# Side-chain swaps in a thioredoxin minibinder

The target was thioredoxin from Acidaminobacter.

Target sequence: MPNLMIPIESKAHLTQLLESEEILVVYFSSVDCSVCHSVRPKLEALLSEVPVKIAQVESTKFVDIAGQHLIFAMPTVLIFQEGKEILRESRFIDFQKIERLMSLAFD

Starting minibinder: SEKEAFDKKFEEAKKYKGIAKIQALFFLFFKTKNKKNQKELYEYIKELIKDYPQAKNVIKILEEKLKQ

Modelled complex:
């Protein structure tokens, strides 16, 4: 079963997830981004058996969040460990790199 | 008109503060297809970015797009 993304509803919502989750995946996208629409299901499938949450940020709605995280390409995948950014992939997402990181983090 | 719609969006983006302003202007750059409007945004962002070194690589991204 795919690891369905959690739509971020506010900056406080994202902050809560960053604080509660040892590892959090954050997906920056927009409705106008056609590549984002094709990448989303690939990321959800890739992480289907990984015990992480994927937060989805609608970047043009949450410009302050996007600015804070320096989102200058879409899609962008960030991975946080204990609130600290440990991976950043933009536009042409390297899924193998994400998979290797998750394998190391969860055996 | 196209120019009037762009100018309205430009003024809206300028209302953001700090790094969020650069982000809003960056999004507007890629939403407009008009090269004259893109160049106007580029010149504005280039001056503004001097105060935000953490976002400095934005300039290269905008320059590459303008060459296309």
């Amino acid at each position: 079963m795919p690891n369905l993304m959690i739509p971020i509803e506010s900056k406080a919502h994202l902050t809560q997830l960053l604080e509660s989750e040892e590892i959090l995946v954050v997906y920056f996208s927009s409705v106008d981004c056609s590549v984002c629409h094709s990448v989303r299901p690939k990321l959800e499938a890739l992480l289907s058996e990984v015990p992480v949450k994927i937060a989805q940020v609608e970047s043009t709605k949450f410009v302050d969040i996007a600015g804070q995280h320096l989102i200058f390409a879409m899609p962008t995948v960030l991975i946080f460990q204990e609130g600290k950014e440990i991976l950043r992939e933009s536009r042409f997402i390297d899924f193998q790199k994400i998979e290797r990181l998750m394998s190391l983090a969860f055996d | 008109s196209e120019k009037e719609a762009f100018d309205k969006k430009f003024e809206e983006a300028k209302k953001y503060k700090g790094i969020a302003k650069i982000q809003a202007l960056f999004f507007l750059f890629f939403k407009t297809k008009n090269k004259k409007n893109q160049k106007e945004l580029y010149e504005y962002i280039k001056e503004l970015i001097k105060d935000y070194p953490q976002a400095k690589n934005v300039i290269k991204i905008l320059e590459e797009k303008l060459k296309q």

All structures and outcomes described here were predicted by a model, and none was measured.

## Variant 1: F27Q and V58I

With F27Q and V58I, the binder ranked better than the starting design. Its Phe27, on helix 2, had covered target Ser59, Thr60, Val63, Ala66 and Met74. The smaller, polar Gln27 kept Thr60 and hydrogen-bonded to the Ser59 backbone. On binder helix 4, Ile58 met target Phe72 as valine had. Either swap could have supplied the gain. This variant became the reference, the design carried forward until another outranked it.

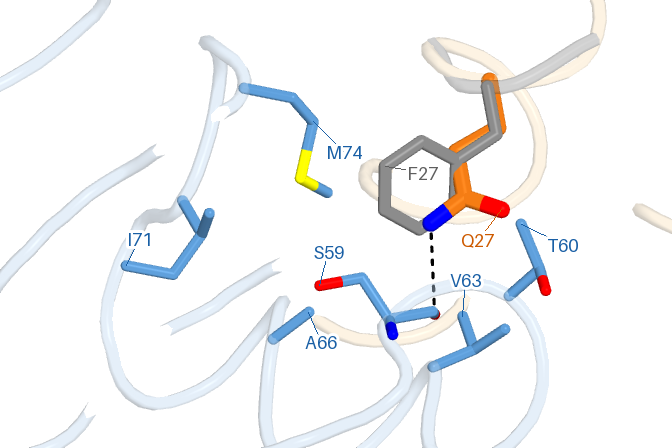
F27Q beside target Ser59, Thr60, Val63, Ala66 and Met74, with the old side chain gray, the new one orange and target residues blue. These views use one predicted model apiece and draw its polar contacts as dashes; the discussion ignores those that don't recur across predictions.

## Variant 2: F26P and Q27E

F26P with Q27E ranked far worse than the reference, and the model could not place the binder reliably. Binder Phe26 had rested against target Phe72. Proline removed that aromatic partner and probably distorted helix 2, while Glu27 lacked the amide that could donate a hydrogen bond to the target's Ser59 backbone.

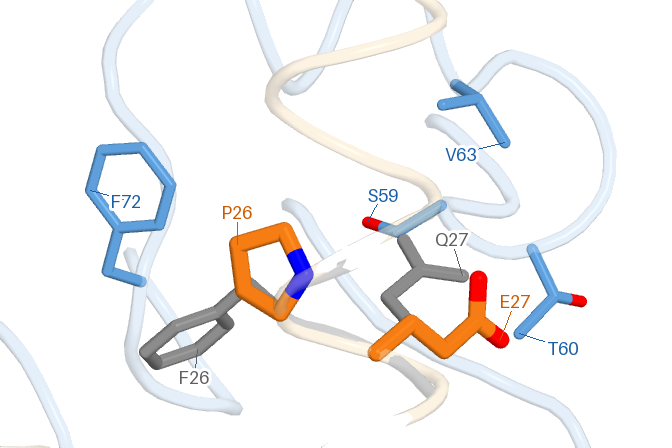
F26P and Q27E laid onto the earlier pose, near target Ser59, Thr60, Val63 and Phe72.

## Variant 3: A20M and Q27Y

Combining A20M and Q27Y was predicted to be severely damaging, leaving the binding position uncertain. On binder helix 2, Ala20 had sat against target Asp64, and Gln27 against Ser59 and Thr60. Both replacements were larger, so crowding was possible, although position 27 had previously accommodated phenylalanine.

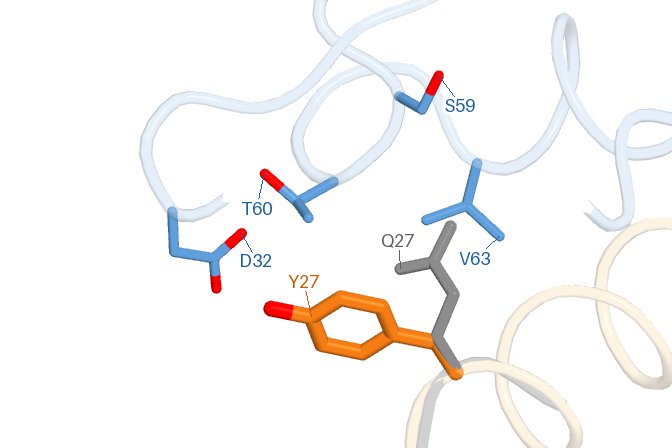
Q27Y laid onto the earlier pose, near target Asp32, Ser59, Thr60 and Val63.

## Variant 4: I19M and F26G

I19M and F26G made the binder much less likely to bind, by the model, and no dependable complex emerged. Binder Ile19 had touched target Gly67, Gln68 and Leu70. Methionine retained a nonpolar side chain there, so the more obvious suspect was Gly26, which offered no ring to target Phe72 and tends to loosen helices.

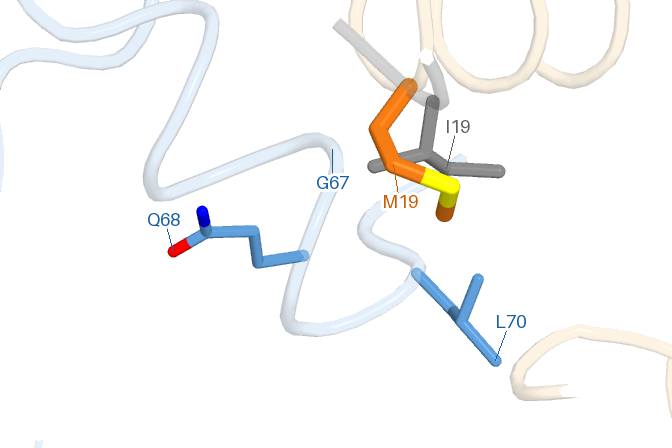
I19M beside target Gly67, Gln68 and Leu70.

## Variant 5: Y16D and I19V

Under Y16D and I19V, the modelled interface deteriorated sharply and lost any well-defined arrangement. Tyr16, in a binder loop, had leaned on target Val63. Aspartate was a poor chemical match for that hydrophobic side chain and may have been repelled by neighbouring target Asp64. Val19 also had less reach than isoleucine.

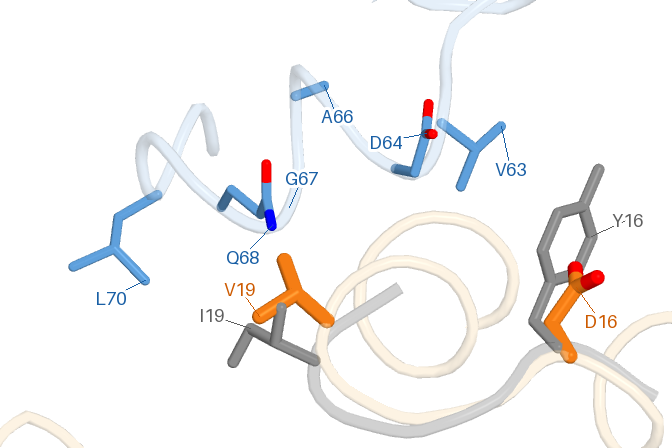
Y16D and I19V laid onto the earlier pose, near target Val63, Asp64, Gly67, Gln68 and Leu70.

## Variant 6: F26V and Q27T

The F26V and Q27T variant ranked worse. It docked differently, with binder Val26 against target Leu70 and Phe72, while Thr27 only grazed Leu70 and the hydrogen bond to Ser59 was gone. Two shorter, β-branched side chains apparently could not hold helix 2 in its earlier position.

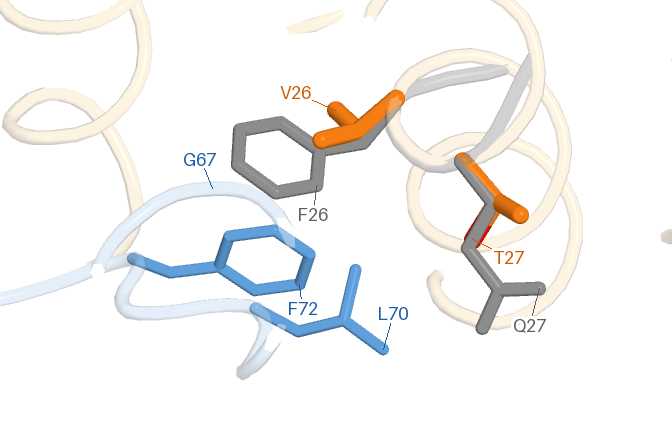
F26V and Q27T near target Gly67, Leu70 and Phe72, with the old binder laid onto the new pose.

## Variant 7: I19G and Q23F

I19G together with Q23F was predicted to be advantageous and became the reference. Binder Gly19 gave up isoleucine's contacts with target Gly67, Gln68 and Leu70 but formed a backbone hydrogen bond to Asp64. Binder Gln23 had touched target Val63, Ala66, Gly67 and Phe72 and hydrogen-bonded to the Ile71 backbone; Phe23 lay against just the nonpolar Val63 and Ala66.

The binder shifted, moving its Ile22 from target Phe72 to Gly67 and Leu70, and bringing its Phe26 onto Leu70 too. Removing bulk at 19 while adding a ring one turn away may have seated helix 2 more snugly, though neither swap was tested alone.

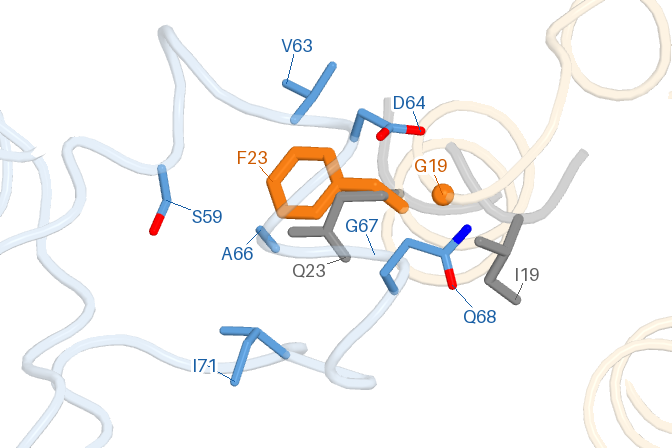
I19G and Q23F beside target Val63, Asp64, Ala66, Gly67, Gln68 and Ile71.

## Variant 8: G19D and F26S

G19D and F26S ranked far below the new reference, with no trustworthy placement. Asp19 introduced a negative charge where the binder backbone had hydrogen-bonded to target Asp64, inviting repulsion. Small, polar Ser26 was also unlikely to replace phenylalanine's cover over target Leu70 and Phe72.

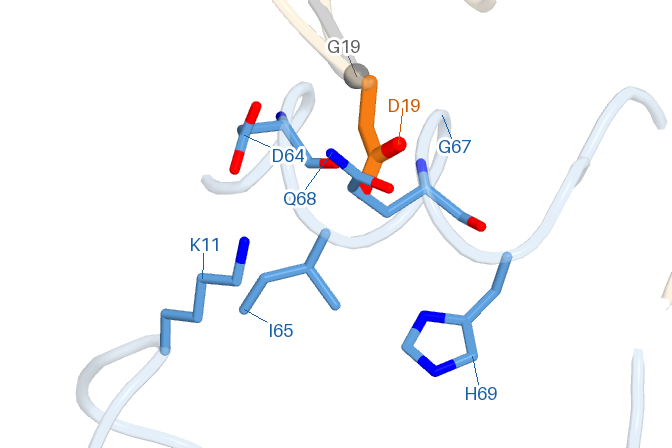
G19D laid onto the earlier pose, near target Lys11, Asp64, Gly67 and Gln68.

## Variant 9: G19S and Y52S

The model found binding far less likely with G19S and Y52S, and could not settle on a complex. Binder Tyr52, in a loop, had contacted target Leu70 and Gln68, hydrogen-bonding to the latter. Serine kept a hydroxyl but lacked the ring's reach. Ser19 may also have crowded the approach to target Asp64.

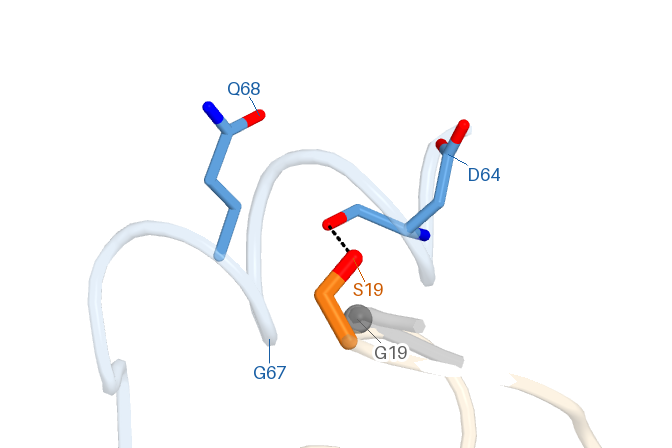
G19S beside target Asp64, Gly67 and Gln68.

## Variant 10: G19L and Q54E

With G19L and Q54E, the modelled interface deteriorated. Binder Leu19 touched target Gly67, Gln68 and Leu70, as isoleucine once had, replacing glycine's hydrogen bond to Asp64. The binder shifted, and its Ile22 and Phe26 lost Leu70, suggesting that bulk at 19 displaced them. Binder loop residue 54, now acidic, moved from the like-charged target Glu85 to Leu70.

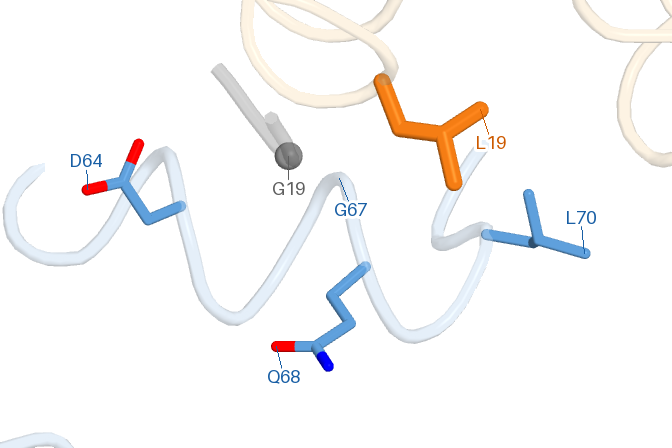
G19L beside target Asp64, Gly67, Gln68 and Leu70.

## Variant 11: G19R and I22V

G19R with I22V was predicted to be highly damaging, and the docking became uncertain. Arginine could in principle pair with target Asp64, but may have been too large for the space binder Gly19 occupied. Val22 meanwhile trimmed the side chain that had met target Gly67 and Leu70.

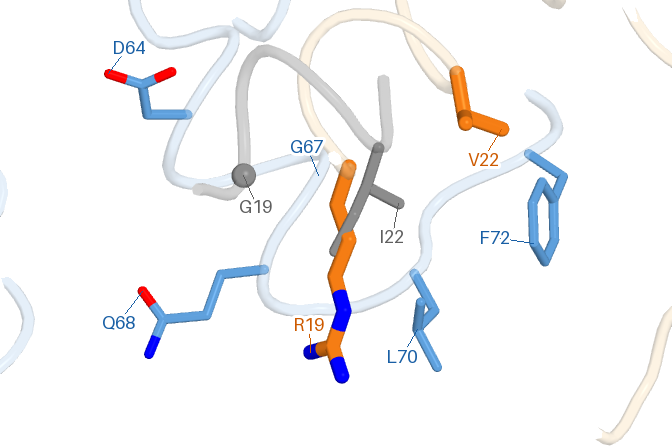
G19R and I22V beside target Asp64, Gly67, Gln68, Leu70 and Phe72.

## Variant 12: F30Y and A55P

Swapping in F30Y and A55P gave a far worse ranking. On binder helix 2, Phe30 had contacted target Phe72, whereas Tyr30 met Ala73. Pro55, on helix 4, lost alanine's faint contact with target Leu70. The binder slid, breaking the hydrogen bond from its Gly19 to Asp64. Either the added hydroxyl or proline's rigid backbone could have caused the movement.

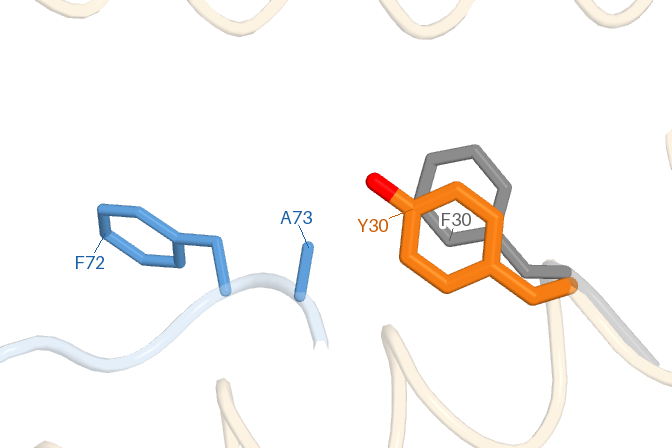
F30Y near target Phe72 and Ala73, with the old binder laid onto the new pose.

## Variant 13: F23Q and F26L

F23Q and F26L left the binder much less likely to bind, by the model, with its position unresolved. Its two rings had covered target Val63 and Ala66, and Leu70 and Phe72, respectively. Glutamine had served at 23 alongside Ile19 and Phe26, but with Gly19 and Leu26, helix 2 probably offered too little hydrophobic surface.

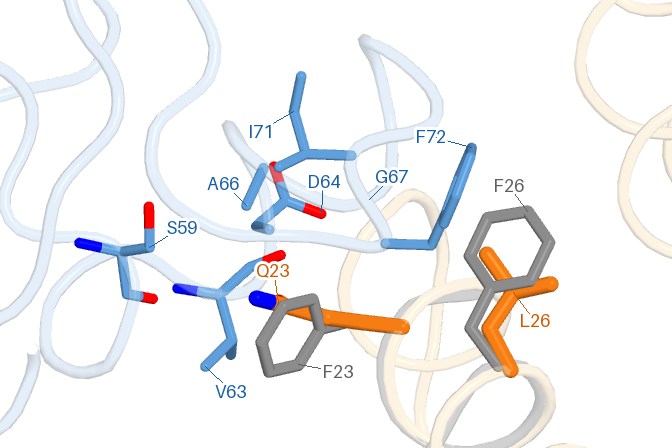
F23Q and F26L laid onto the earlier pose, near target Val63, Ala66, Gly67 and Phe72.

## Variant 14: I22M and F30L

The pair I22M and F30L ranked far worse. Yet binder Met22 still met target Gly67 and Leu70, and Leu30 still met Phe72. Elsewhere, binder Lys65 came near the like-charged target Arg91, and binder Tyr52 and Gln54 lost some contact with the target. These modest changes did not clearly explain so large a drop.

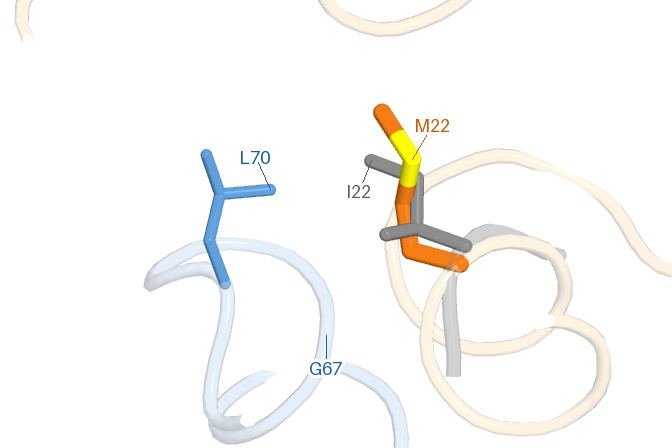
I22M beside target Gly67 and Leu70.

## Variant 15: A55G and I58V

With A55G and I58V, the modelled interface improved, and this variant became the reference. Both swaps shortened side chains on binder helix 4, and the second restored the starting valine. Residue 55 still only brushed target Leu70, and residue 58 still met Leu70 and Phe72. A little more room may have helped, but the unchanged contacts did not explain the gain.

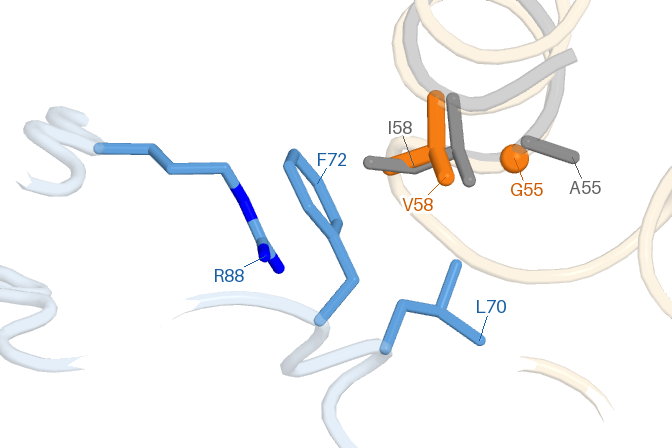
A55G and I58V beside target Leu70, Phe72 and Arg88.

## Variant 16: F23S and Y52F

F23S with Y52F was predicted to be damaging. Binder Ser23 hydrogen-bonded to the backbone of target Val63 and Gly67, but lost phenylalanine's contact with Ala66. Binder Phe52 kept tyrosine's contacts with target Gln68 and Leu70. The new hydrogen bonds may not have compensated for the missing ring at 23, though the lost hydroxyl at 52 could also have mattered.

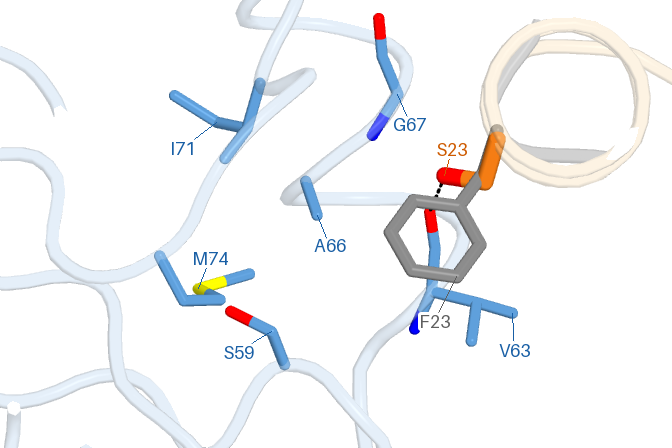
F23S beside target Val63, Ala66 and Gly67.

## Variant 17: I49E and Y52E

After I49E and Y52E, the binder ranked far worse and could not be docked convincingly. Its Ile49, on helix 3, and Tyr52 had both bordered target Leu70. Burying two carboxylates against a leucine would be costly, and losing Ile49 may also have loosened the binder's own core.

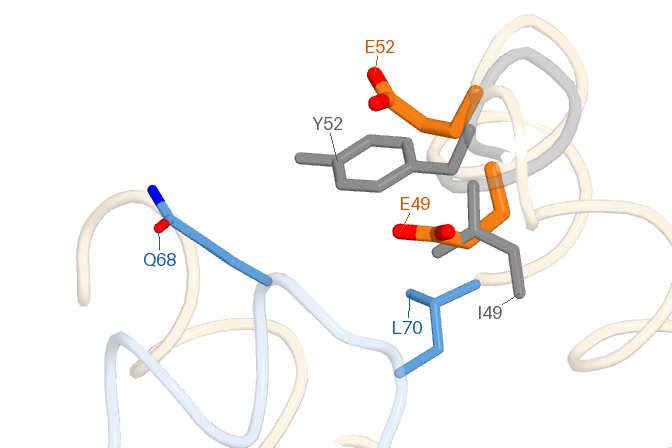
I49E and Y52E laid onto the earlier pose, near target Gln68 and Leu70.

## Variant 18: A20K and F23N

A20K and F23N caused the modelled interface to deteriorate badly, leaving no reliable arrangement. The backbone of binder Ala20 had hydrogen-bonded to target Asp64. Lysine offered a complementary charge but added bulk at this close approach, while polar Asn23 was a poor substitute for a ring over target Val63 and Ala66.

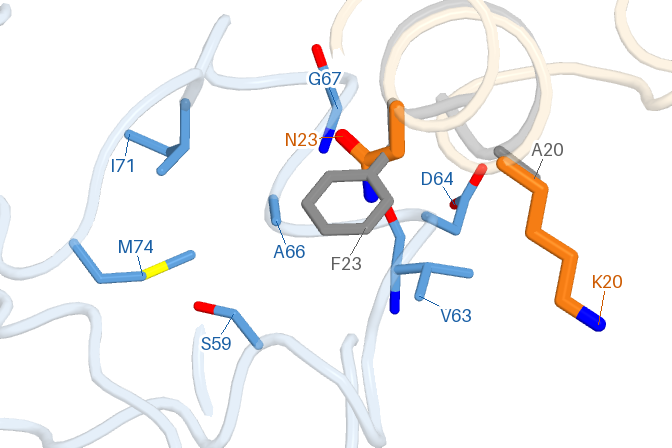
A20K and F23N laid onto the earlier pose, near target Val63, Asp64 and Ala66.

## Variant 19: I22S and F26W

By the model, I22S with F26W was far less likely to bind, and its orientation was unclear. Ser22 removed the binder's nonpolar cover over target Gly67 and Leu70. Tryptophan remained aromatic but may have overfilled the space where binder Phe26 had met target Leu70, Ile71 and Phe72.

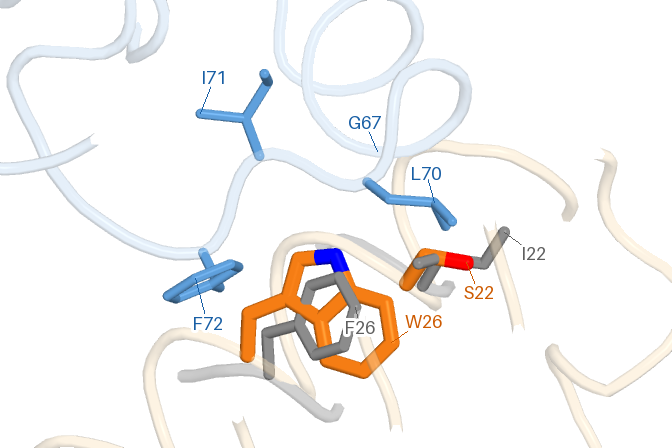
I22S and F26W beside target Gly67, Leu70, Ile71 and Phe72.

## The final design

Variant 15 was the best overall. It carried I19G, Q23F, F27Q and A55G, ranked far better than the start and had a confidently predicted interface.

Final sequence: SEKEAFDKKFEEAKKYKGGAKIFALFQLFFKTKNKKNQKELYEYIKELIKDYPQGKNVIKILEEKLKQ

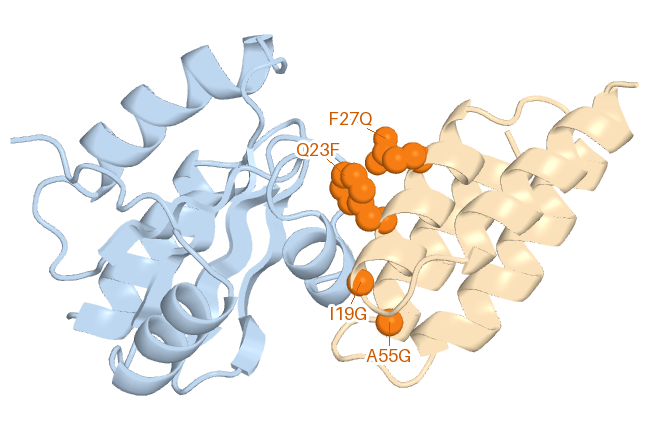
The final complex, with the target pale blue, the binder pale orange and side chains that differ from the start as orange spheres.

## What this target wants from a binder

The predictions favored hydrophobic cover around the target's Leu70 and Phe72 loop. Binder Phe26 spanned both residues, and every variant replacing it ranked worse. Ile22, Ile49 and Tyr52 surrounded Leu70, Phe30 and Ile61 met Phe72, and Val58 reached both.

Along the neighbouring target helix, they favored a ring at binder position 23 over Val63 and Ala66, with small residues at 19 and 20, whose backbone hydrogen-bonded to Asp64. Neutral Gln54 sat beside target Glu85. Gln27 and Gly55 were retained without being main contacts in the final complex.

The predictions disfavored polar or charged replacements in the hydrophobic patch, added side chains at 19 once Phe23 was present, and proline in the contacting helices. Because all swaps came in pairs, these preferences remained inferences about individual positions.